Q: What is the target, and where is its site?

A: It is a transmembrane protein from Thauera, possibly just one domain of it. The site spans a hydrophobic N-terminal helix, neighbouring helices with aromatic and aliphatic side chains, and a stretch of strand. All structures and outcomes here are computed, not measured.

Q: The target sequence is: MRLRALACLLLVVSAVSGARGQAVPEHELKATYAYNFAALTQWPASARTSFNLCVLGDDELALAMRRLEGKVLHGRVVSAVPLAALSAIRDCDVLFVGAGEQANLSRIVDALGDAPVLTVSDAPSLQDVAIRIVPEGSRLAFEVDVERCRRAGLKPGAALLDLARKVRLPTD

The starting minibinder, 78 residues long, is: MELVFPFSEEEKEIIKKVYKYFLEKGVSEEEIVKLIDEAVKELVKQGKISEDAEFMIMMLKKGGDKALLDFIKQVIEE

Predicted complex (target, then binder):
């Protein structure tokens, strides 16, 4: 580190006196994680003009997803889609599955089949998803199931896998 | 690739101050990327920004140094 750059770093830290970064609400943080997981993953070609971020079983997260509407992922405009039923889950690009859906997990997996839907959950009981958000100290971390991604025709990027706390490979 | 980062308004102001201060001192944009990462780590140690904010900056860096700079410039221009 250059001496002048080090001096600037020390001055900035000293000058931020009294400023405290208030953490964002957890559901907004999780919505951003799901968006960024999608940004770091590759989809097969799609004829849809929207990129659908769907939420099943978490109304606060569904509301948080609305702040992402209008952004562009993979050449498509993001649409936040709160779901009340399983009939539309194959139209999702990302499906966030809330803890209240544990009883429906086998139905969700069956209905999705090999559809190119990136499944995400923060529920400890929902292990059959492509990406699990888990607590790690004072922050969130995540784990990626590469085999599940591959079965859905999704290619998680090297950057996503490098950031994951744990990566489950097909032979594990 | 366009990433989104959940910075609070207070955290955005901190990032703006760091970036503007380095520019005033004549630090190149390449060096700013390196210094912002270290500044954020120090601010987390002092409890001024969250560990999730630090992790999100790591995600920005994995998207490339240009992506990090473009996002920071977008934030400071808001």
């Amino acid at each position: 580190m250059r001496l002048r750059a080090l001096a600037c770093l020390l001055l900035v830290v000293s000058a931020v006196s009294g400023a405290r970064g208030q953490a964002v609400p957890e559901h907004e943080l999780k919505a951003t994680y799901a968006y960024n997981f999608a940004a770091l993953t590759q989809w097969p070609a799609s004829a849809r003009t929207s990129f659908n971020l769907c939420v099943l079983g978490d109304d606060e997260l569904a509301l948080a997803m609305r702040r992402l509407e209008g952004k562009v992922l993979h050449g498509r405009v993001v649409s936040a889609v709160p779901l009340a039923a399983l009939s539309a889950i194959r139209d999702c690009d990302v499906l966030f599955v809330g803890a209240g859906e544990q009883a429906n997990l086998s139905r969700i997996v069956d209905a999705l089949g090999d559809a190119p839907v990136l499944t995400v959950s923060d529920a400890p009981s929902l292990q059959d998803v492509a990406i699990r958000i888990v607590p790690e100290g004072s922050r969130l971390a995540f784990e990626v199931d590469v085999e599940r991604c591959r079965r859905a025709g999704l290619k998680p990027g090297a950057a996503l896998l490098d950031l994951a706390r744990k990566v489950r490979l097909p032979t594990d | 690739m366009e990433l989104v980062f959940p910075f609070s308004e207070e955290e955005k102001e901190i990032i703006k101050k760091v970036y503007k201060y380095f520019l005033e001192k004549g630090v190149s944009e390449e060096e700013i990327v390196k210094l912002i990462d270290e500044a954020v780590k120090e601010l987390v140690k002092q409890g001024k920004i969250s560990e999730d904010a630090e992790f999100m900056i790591m995600m920005l860096k994995k998207g490339g140094d240009k992506a990090l700079l473009d996002f920071i410039k977008q934030v400071i221009e808001e």

Would E to A at position 2 hurt the binder's grip?

A: No, predicted binding holds steady. In the binder's opening loop, E2 hydrogen-bonds through its backbone to target Y35, whereas alanine only grazes that residue. The bond therefore seems dispensable. The starting design remains the current lead.

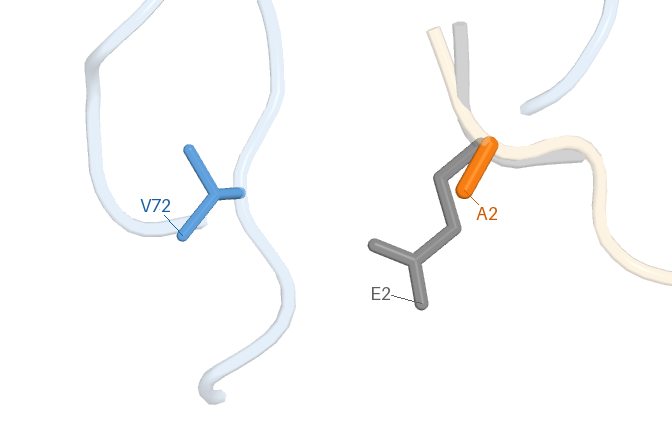
E to A at position 2 is shown with target V72, with the old side chain gray, the new one orange and target residues blue. Throughout, dashed lines are the polar contacts of just the one model drawn; the text counts only contacts that most of the models share.

Q: Should I prioritize E to D at position 11 with F to I at position 22?

A: No, predicted binding falls. In binder helix 1, E11 rests against target G21, and F22 against target C8 and L9. Smaller side chains might fit less well, but the mutant has no reliable pose, and neither edit can be singled out.

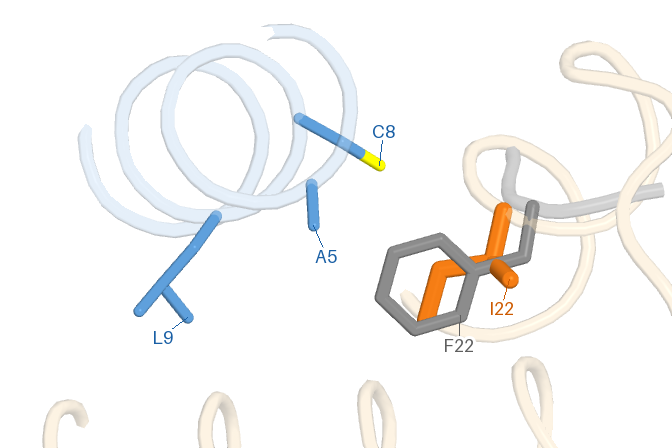
F to I at position 22 is shown with target A5, C8 and L9.

Q: Does M to Q at position 56 make a weaker binder?

A: Yes, it is predicted to be weaker. M56, in binder helix 3, lies against target T32 and Y33. Where glutamine would sit is uncertain, but its polar amide probably suits that surface less than a flexible, nonpolar methionine.

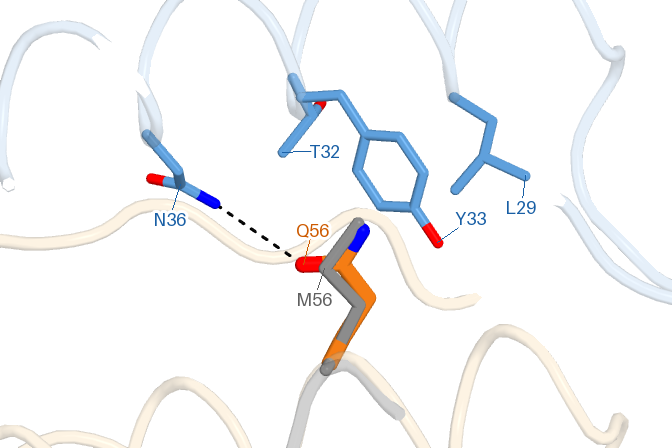
M to Q at position 56 is shown with target L29, T32, Y33 and N36.

Q: Is binding preserved with E to H at position 11 and E to L at position 38?

A: No, modelled binding is reduced. Binder E11 touches target G21, while E38 in helix 2 meets target M1 and L9. Leucine looks reasonable beside those nonpolar residues, but without a dependable pose the loss is unexplained.

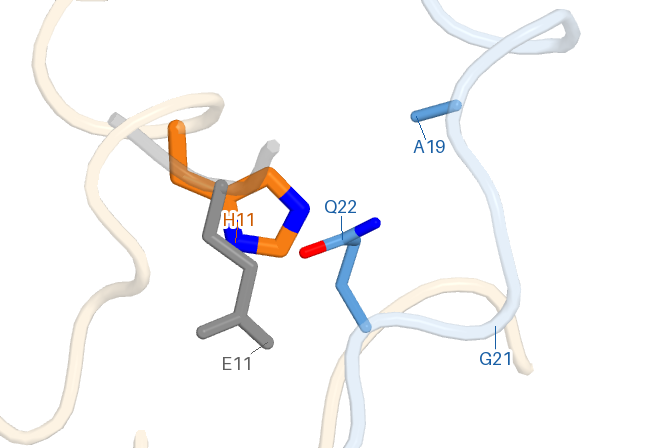
E to H at position 11 is shown with target A19, G21 and Q22.

Q: Would E to W at position 11 alone hurt the grip?

A: Yes, it is expected to weaken binding. The mutant cannot be placed with confidence, so the fate of the contact with target G21 is unknown. Every replacement here has accompanied a loss, suggesting that glutamate's combination of length and charge suits this spot, though only tryptophan is tested alone.

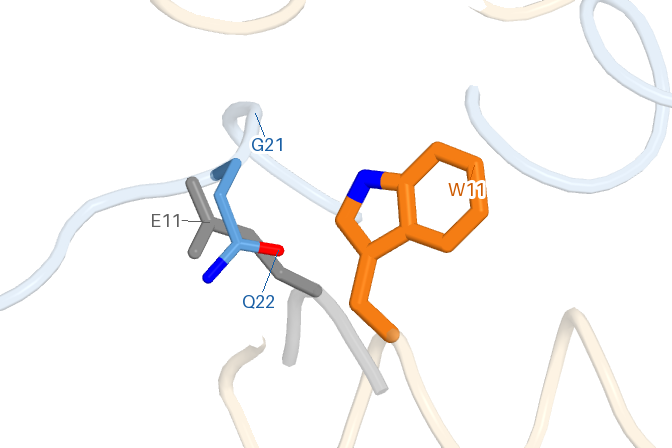
E to W at position 11 is shown with target G21 and Q22.

Q: Should I prioritize K to L at position 48?

A: There is no particular reason to; predicted binding is about unchanged. K48, in a binder loop, hydrogen-bonds to the backbone of target V13, V16 and G21. Leucine keeps only the packing against V16, while binder Q46 gains contact with target V13. Those bonds seem to add little overall, and the current lead stays.

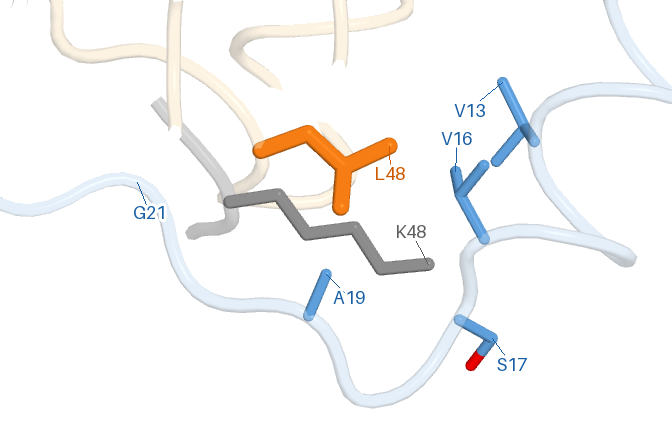
K to L at position 48 is shown with target V13, V16 and G21.

Q: Do P to A at position 6 and Q to E at position 74 make a weaker binder?

A: Not weaker; far stronger in the prediction, in fact. In the binder's opening loop, P6 touches target V24, L29 and T32, while alanine keeps only T32. Position 74, in helix 4, has no lasting target contact either way. Elsewhere, binder K17 reaches target V16, and binder Q46 hydrogen-bonds to target S14.

Removing proline may let the loop settle better, but the two edits cannot be separated. This mutant becomes the current lead.

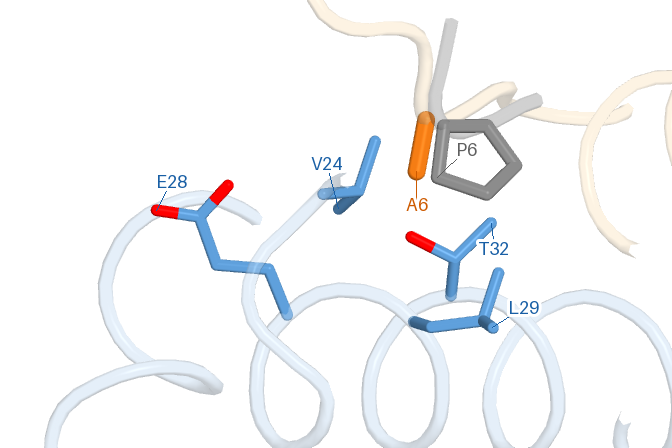
P to A at position 6 is shown with target V24, L29 and T32.

Q: Is binding preserved with V to Y at position 4, A to L at position 39 and F to L at position 55?

A: No, predicted binding is reduced. Binder loop position 4 keeps its backbone hydrogen bond to target N36 and its contacts with T32, Y35, L68 and K71. Position 39, in helix 2, still meets target L9. Position 55, in helix 3, retains target Y33, F142 and L163 but loses R139. Binder helix 1 also sheds contacts with target V12 and V16. No single cause stands out.

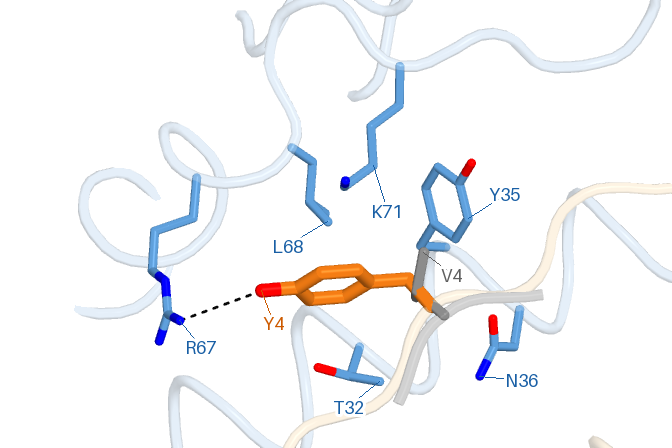
V to Y at position 4 is shown with target T32, Y35, N36, L68 and K71.

Q: Would L to I at position 3, A to P at position 6 and D to N at position 52 hurt the grip?

A: Yes, modelled binding weakens greatly. Binder loop position 3 still touches target N36 and L40. Position 52, in helix 3, still meets target L29 and R139 and hydrogen-bonds to the L140 backbone. Proline even adds target L29 to its T32 contact, so these contacts do not explain the drop. Renewed loop stiffness would fit the earlier result, but that is an inference.

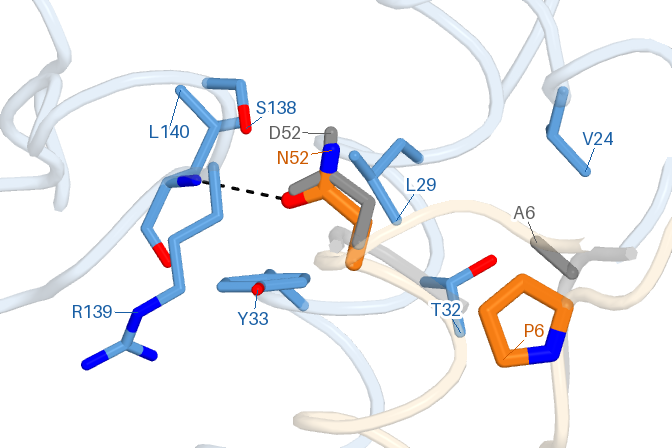
D to N at position 52 and A to P at position 6 are shown with target L29, T32, R139 and L140.

Q: Should I prioritize M to A at position 59?

A: No, predicted binding falls sharply. From binder helix 3, M59 spans target Y33, N36 and L163, whereas alanine reaches only L163. The short side chain probably leaves a gap, which a new hydrogen bond from binder D52 to target Y33 does not offset.

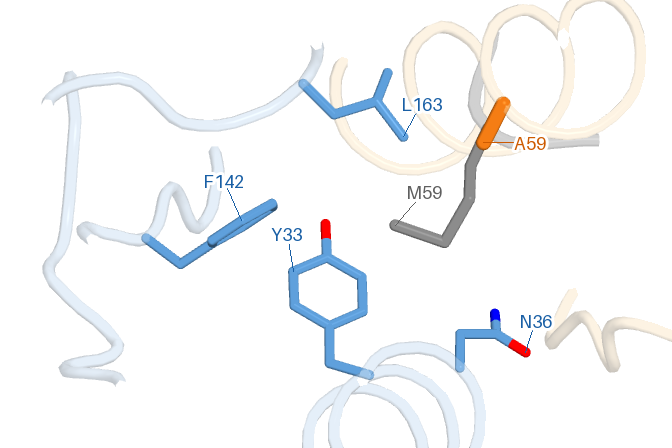
M to A at position 59 is shown with target Y33, N36 and L163.

Q: Do F to V at position 7, K to Y at position 25 and K to I at position 62 make a weaker binder?

A: Yes, a far weaker one is predicted. Binder loop position 7 only brushes target V24 either way. In helix 1, Y25 adds target L11 and V12 to the existing C8 contact. In helix 3, I62 touches target A159 and L163 but cannot keep lysine's salt bridge to D162. Losing that charge pair is a plausible cause, though it is not isolated.

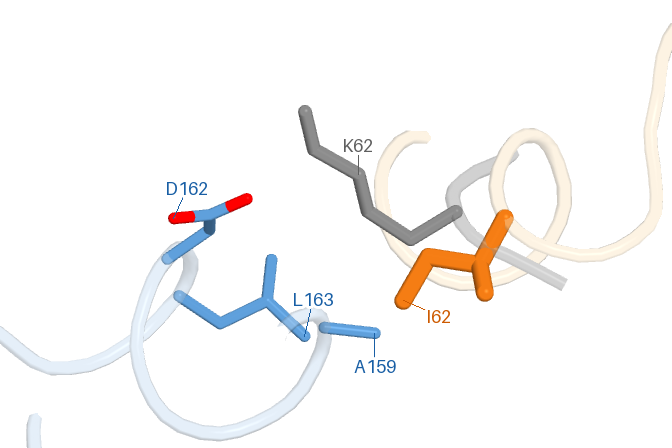
K to I at position 62 is shown with target A159, D162 and L163.

Q: Is binding preserved with K to L at position 17, V to A at position 40 and D to N at position 52?

A: Preserved and improved, according to the prediction. Position 17, in binder helix 1, still touches target V16, and position 40, in helix 2, has no persistent target contact either way. Binder N52 keeps aspartate's contacts with target L29, R139 and L140. Binder E10 gains hydrogen bonds to the backbone of target R20 and G21.

Leucine may suit the hydrophobic target helix better than lysine, but the credit belongs to the set. All three edits enter the current lead.

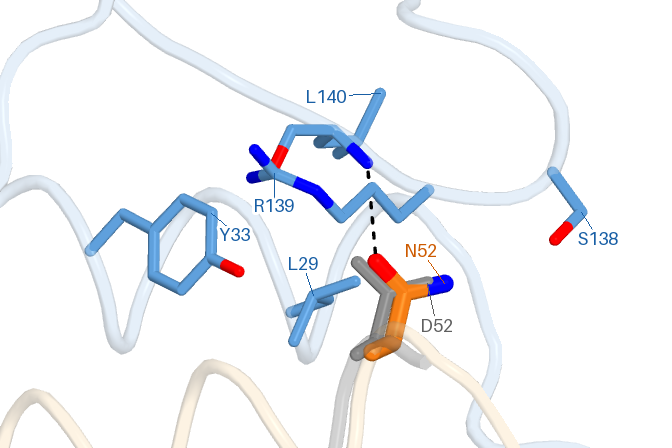
D to N at position 52 is shown with target L29, R139 and L140.

Q: Would L to Y at position 17 and N to V at position 52 hurt the grip?

A: Yes, binding is expected to be much weaker. Binder Y17 keeps target V16 and adds V12. Binder V52 still lies against target L29 and R139, but its side chain cannot hydrogen-bond to the L140 backbone. Leaving that backbone unpartnered may be costly, although the tyrosine could also contribute.

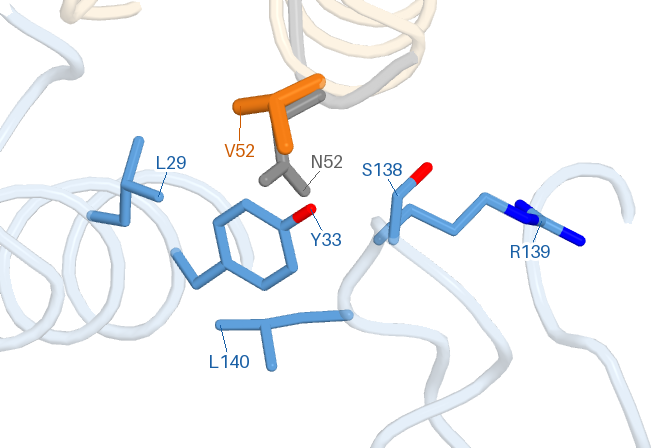
N to V at position 52 is shown with target L29, R139 and L140.

Q: Should I prioritize A to L at position 6, N to D at position 52 and K to N at position 62?

A: No, computed binding drops steeply. In the current lead, A6 meets target L29 and T32; leucine trades L29 for V24 and E28. Binder D52 keeps asparagine's contacts and adds a hydrogen bond to target Y33. Binder N62 retains target A159 but loses L163 and the D162 salt bridge. That bridge is again a suspect, as is added bulk at position 6.

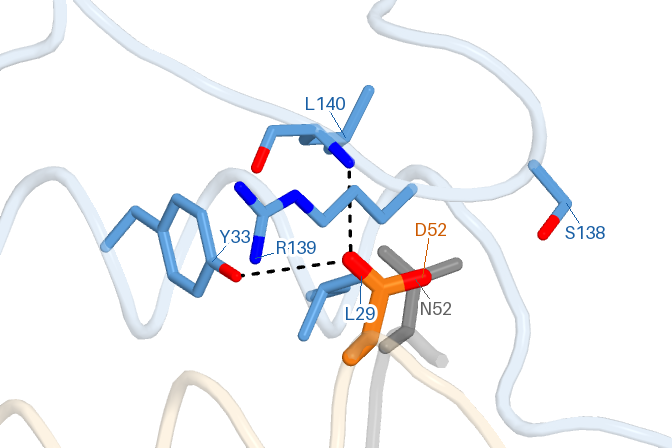
N to D at position 52 is shown with target L29, Y33, R139 and L140.

Q: Do E to V at position 2, E to K at position 42 and L to Y at position 43 make a weaker binder?

A: Yes, a weaker one is predicted. Binder position 2 stays at the fringe, near target Y35. In helix 2, E42 lies along target L9, L10 and V13, while lysine merely skims L6. Binder Y43 keeps leucine's contact with target V13, adds L9 and L10, and hydrogen-bonds to the L9 backbone. Those gains may not repay the packing lost at position 42.

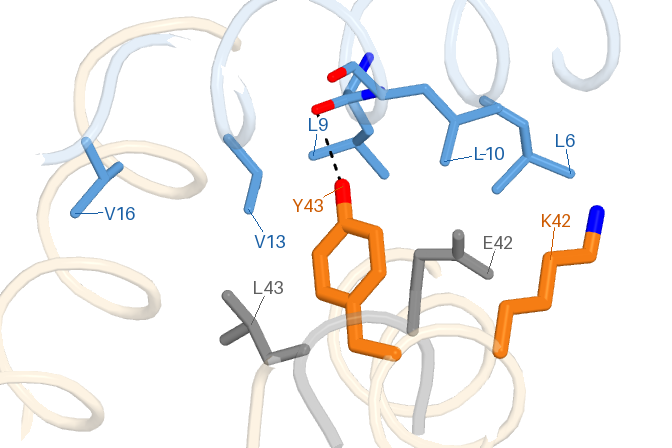
L to Y at position 43 and E to K at position 42 are shown with target L6, L9, L10 and V13.

Q: Is binding preserved with F to P at position 55?

A: Predicted binding is preserved and improved. Binder F55 touches target Y33, R139, F142 and L163, while proline keeps only R139, so local contacts do not explain the gain. Farther away, binder I14 shifts from target G18 and A19 to V12 and V16, and binder L17 from target V16 to L11.

Proline often disturbs a helix, and here it may alter helix 3 so that the whole binder seats differently. This mutant becomes the current lead.

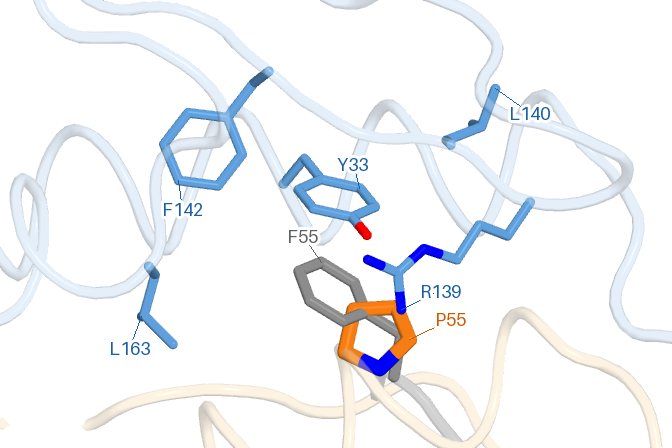
F to P at position 55 is shown with target Y33, R139, F142 and L163.

Q: Which design is best overall?

A: That one, with a confidently modelled interface and far better predicted binding than the start. It carries P to A at position 6, K to L at position 17, V to A at position 40, D to N at position 52, F to P at position 55 and Q to E at position 74.

Its sequence is: MELVFAFSEEEKEIIKLVYKYFLEKGVSEEEIVKLIDEAAKELVKQGKISENAEPMIMMLKKGGDKALLDFIKEVIEE

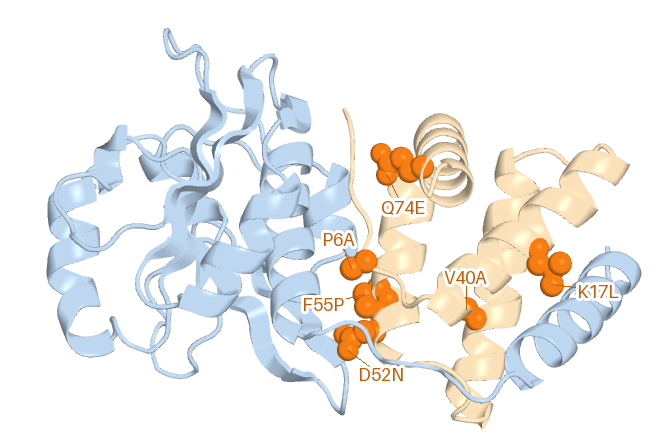
The final complex shows the target in pale blue and the binder in pale orange, with side chains that differ from the start as orange spheres.

Q: What does this target want from a binder?

A: In binder helix 3, the predictions favor long, nonpolar methionines at positions 56 and 59 against target Y33, and proline over phenylalanine at 55. Single edits support each of these. Combined edits suggest keeping lysine at 62 to pair with target D162, and a hydrogen-bonding side chain such as asparagine at 52 for the target L140 backbone.

In the best model, binder L3 and V4 hold the opening loop around target N36, with a small alanine at 6. Binder I14, L17, V18, Y21, F22, L35, A39 and L43 give the target's N-terminal helix a matching hydrophobic face.

The predictions argue against glutamine at binder position 56, alanine at 59 and tryptophan at 11. Less directly, they disfavor proline or leucine at 6, valine at 52 and an uncharged residue at 62.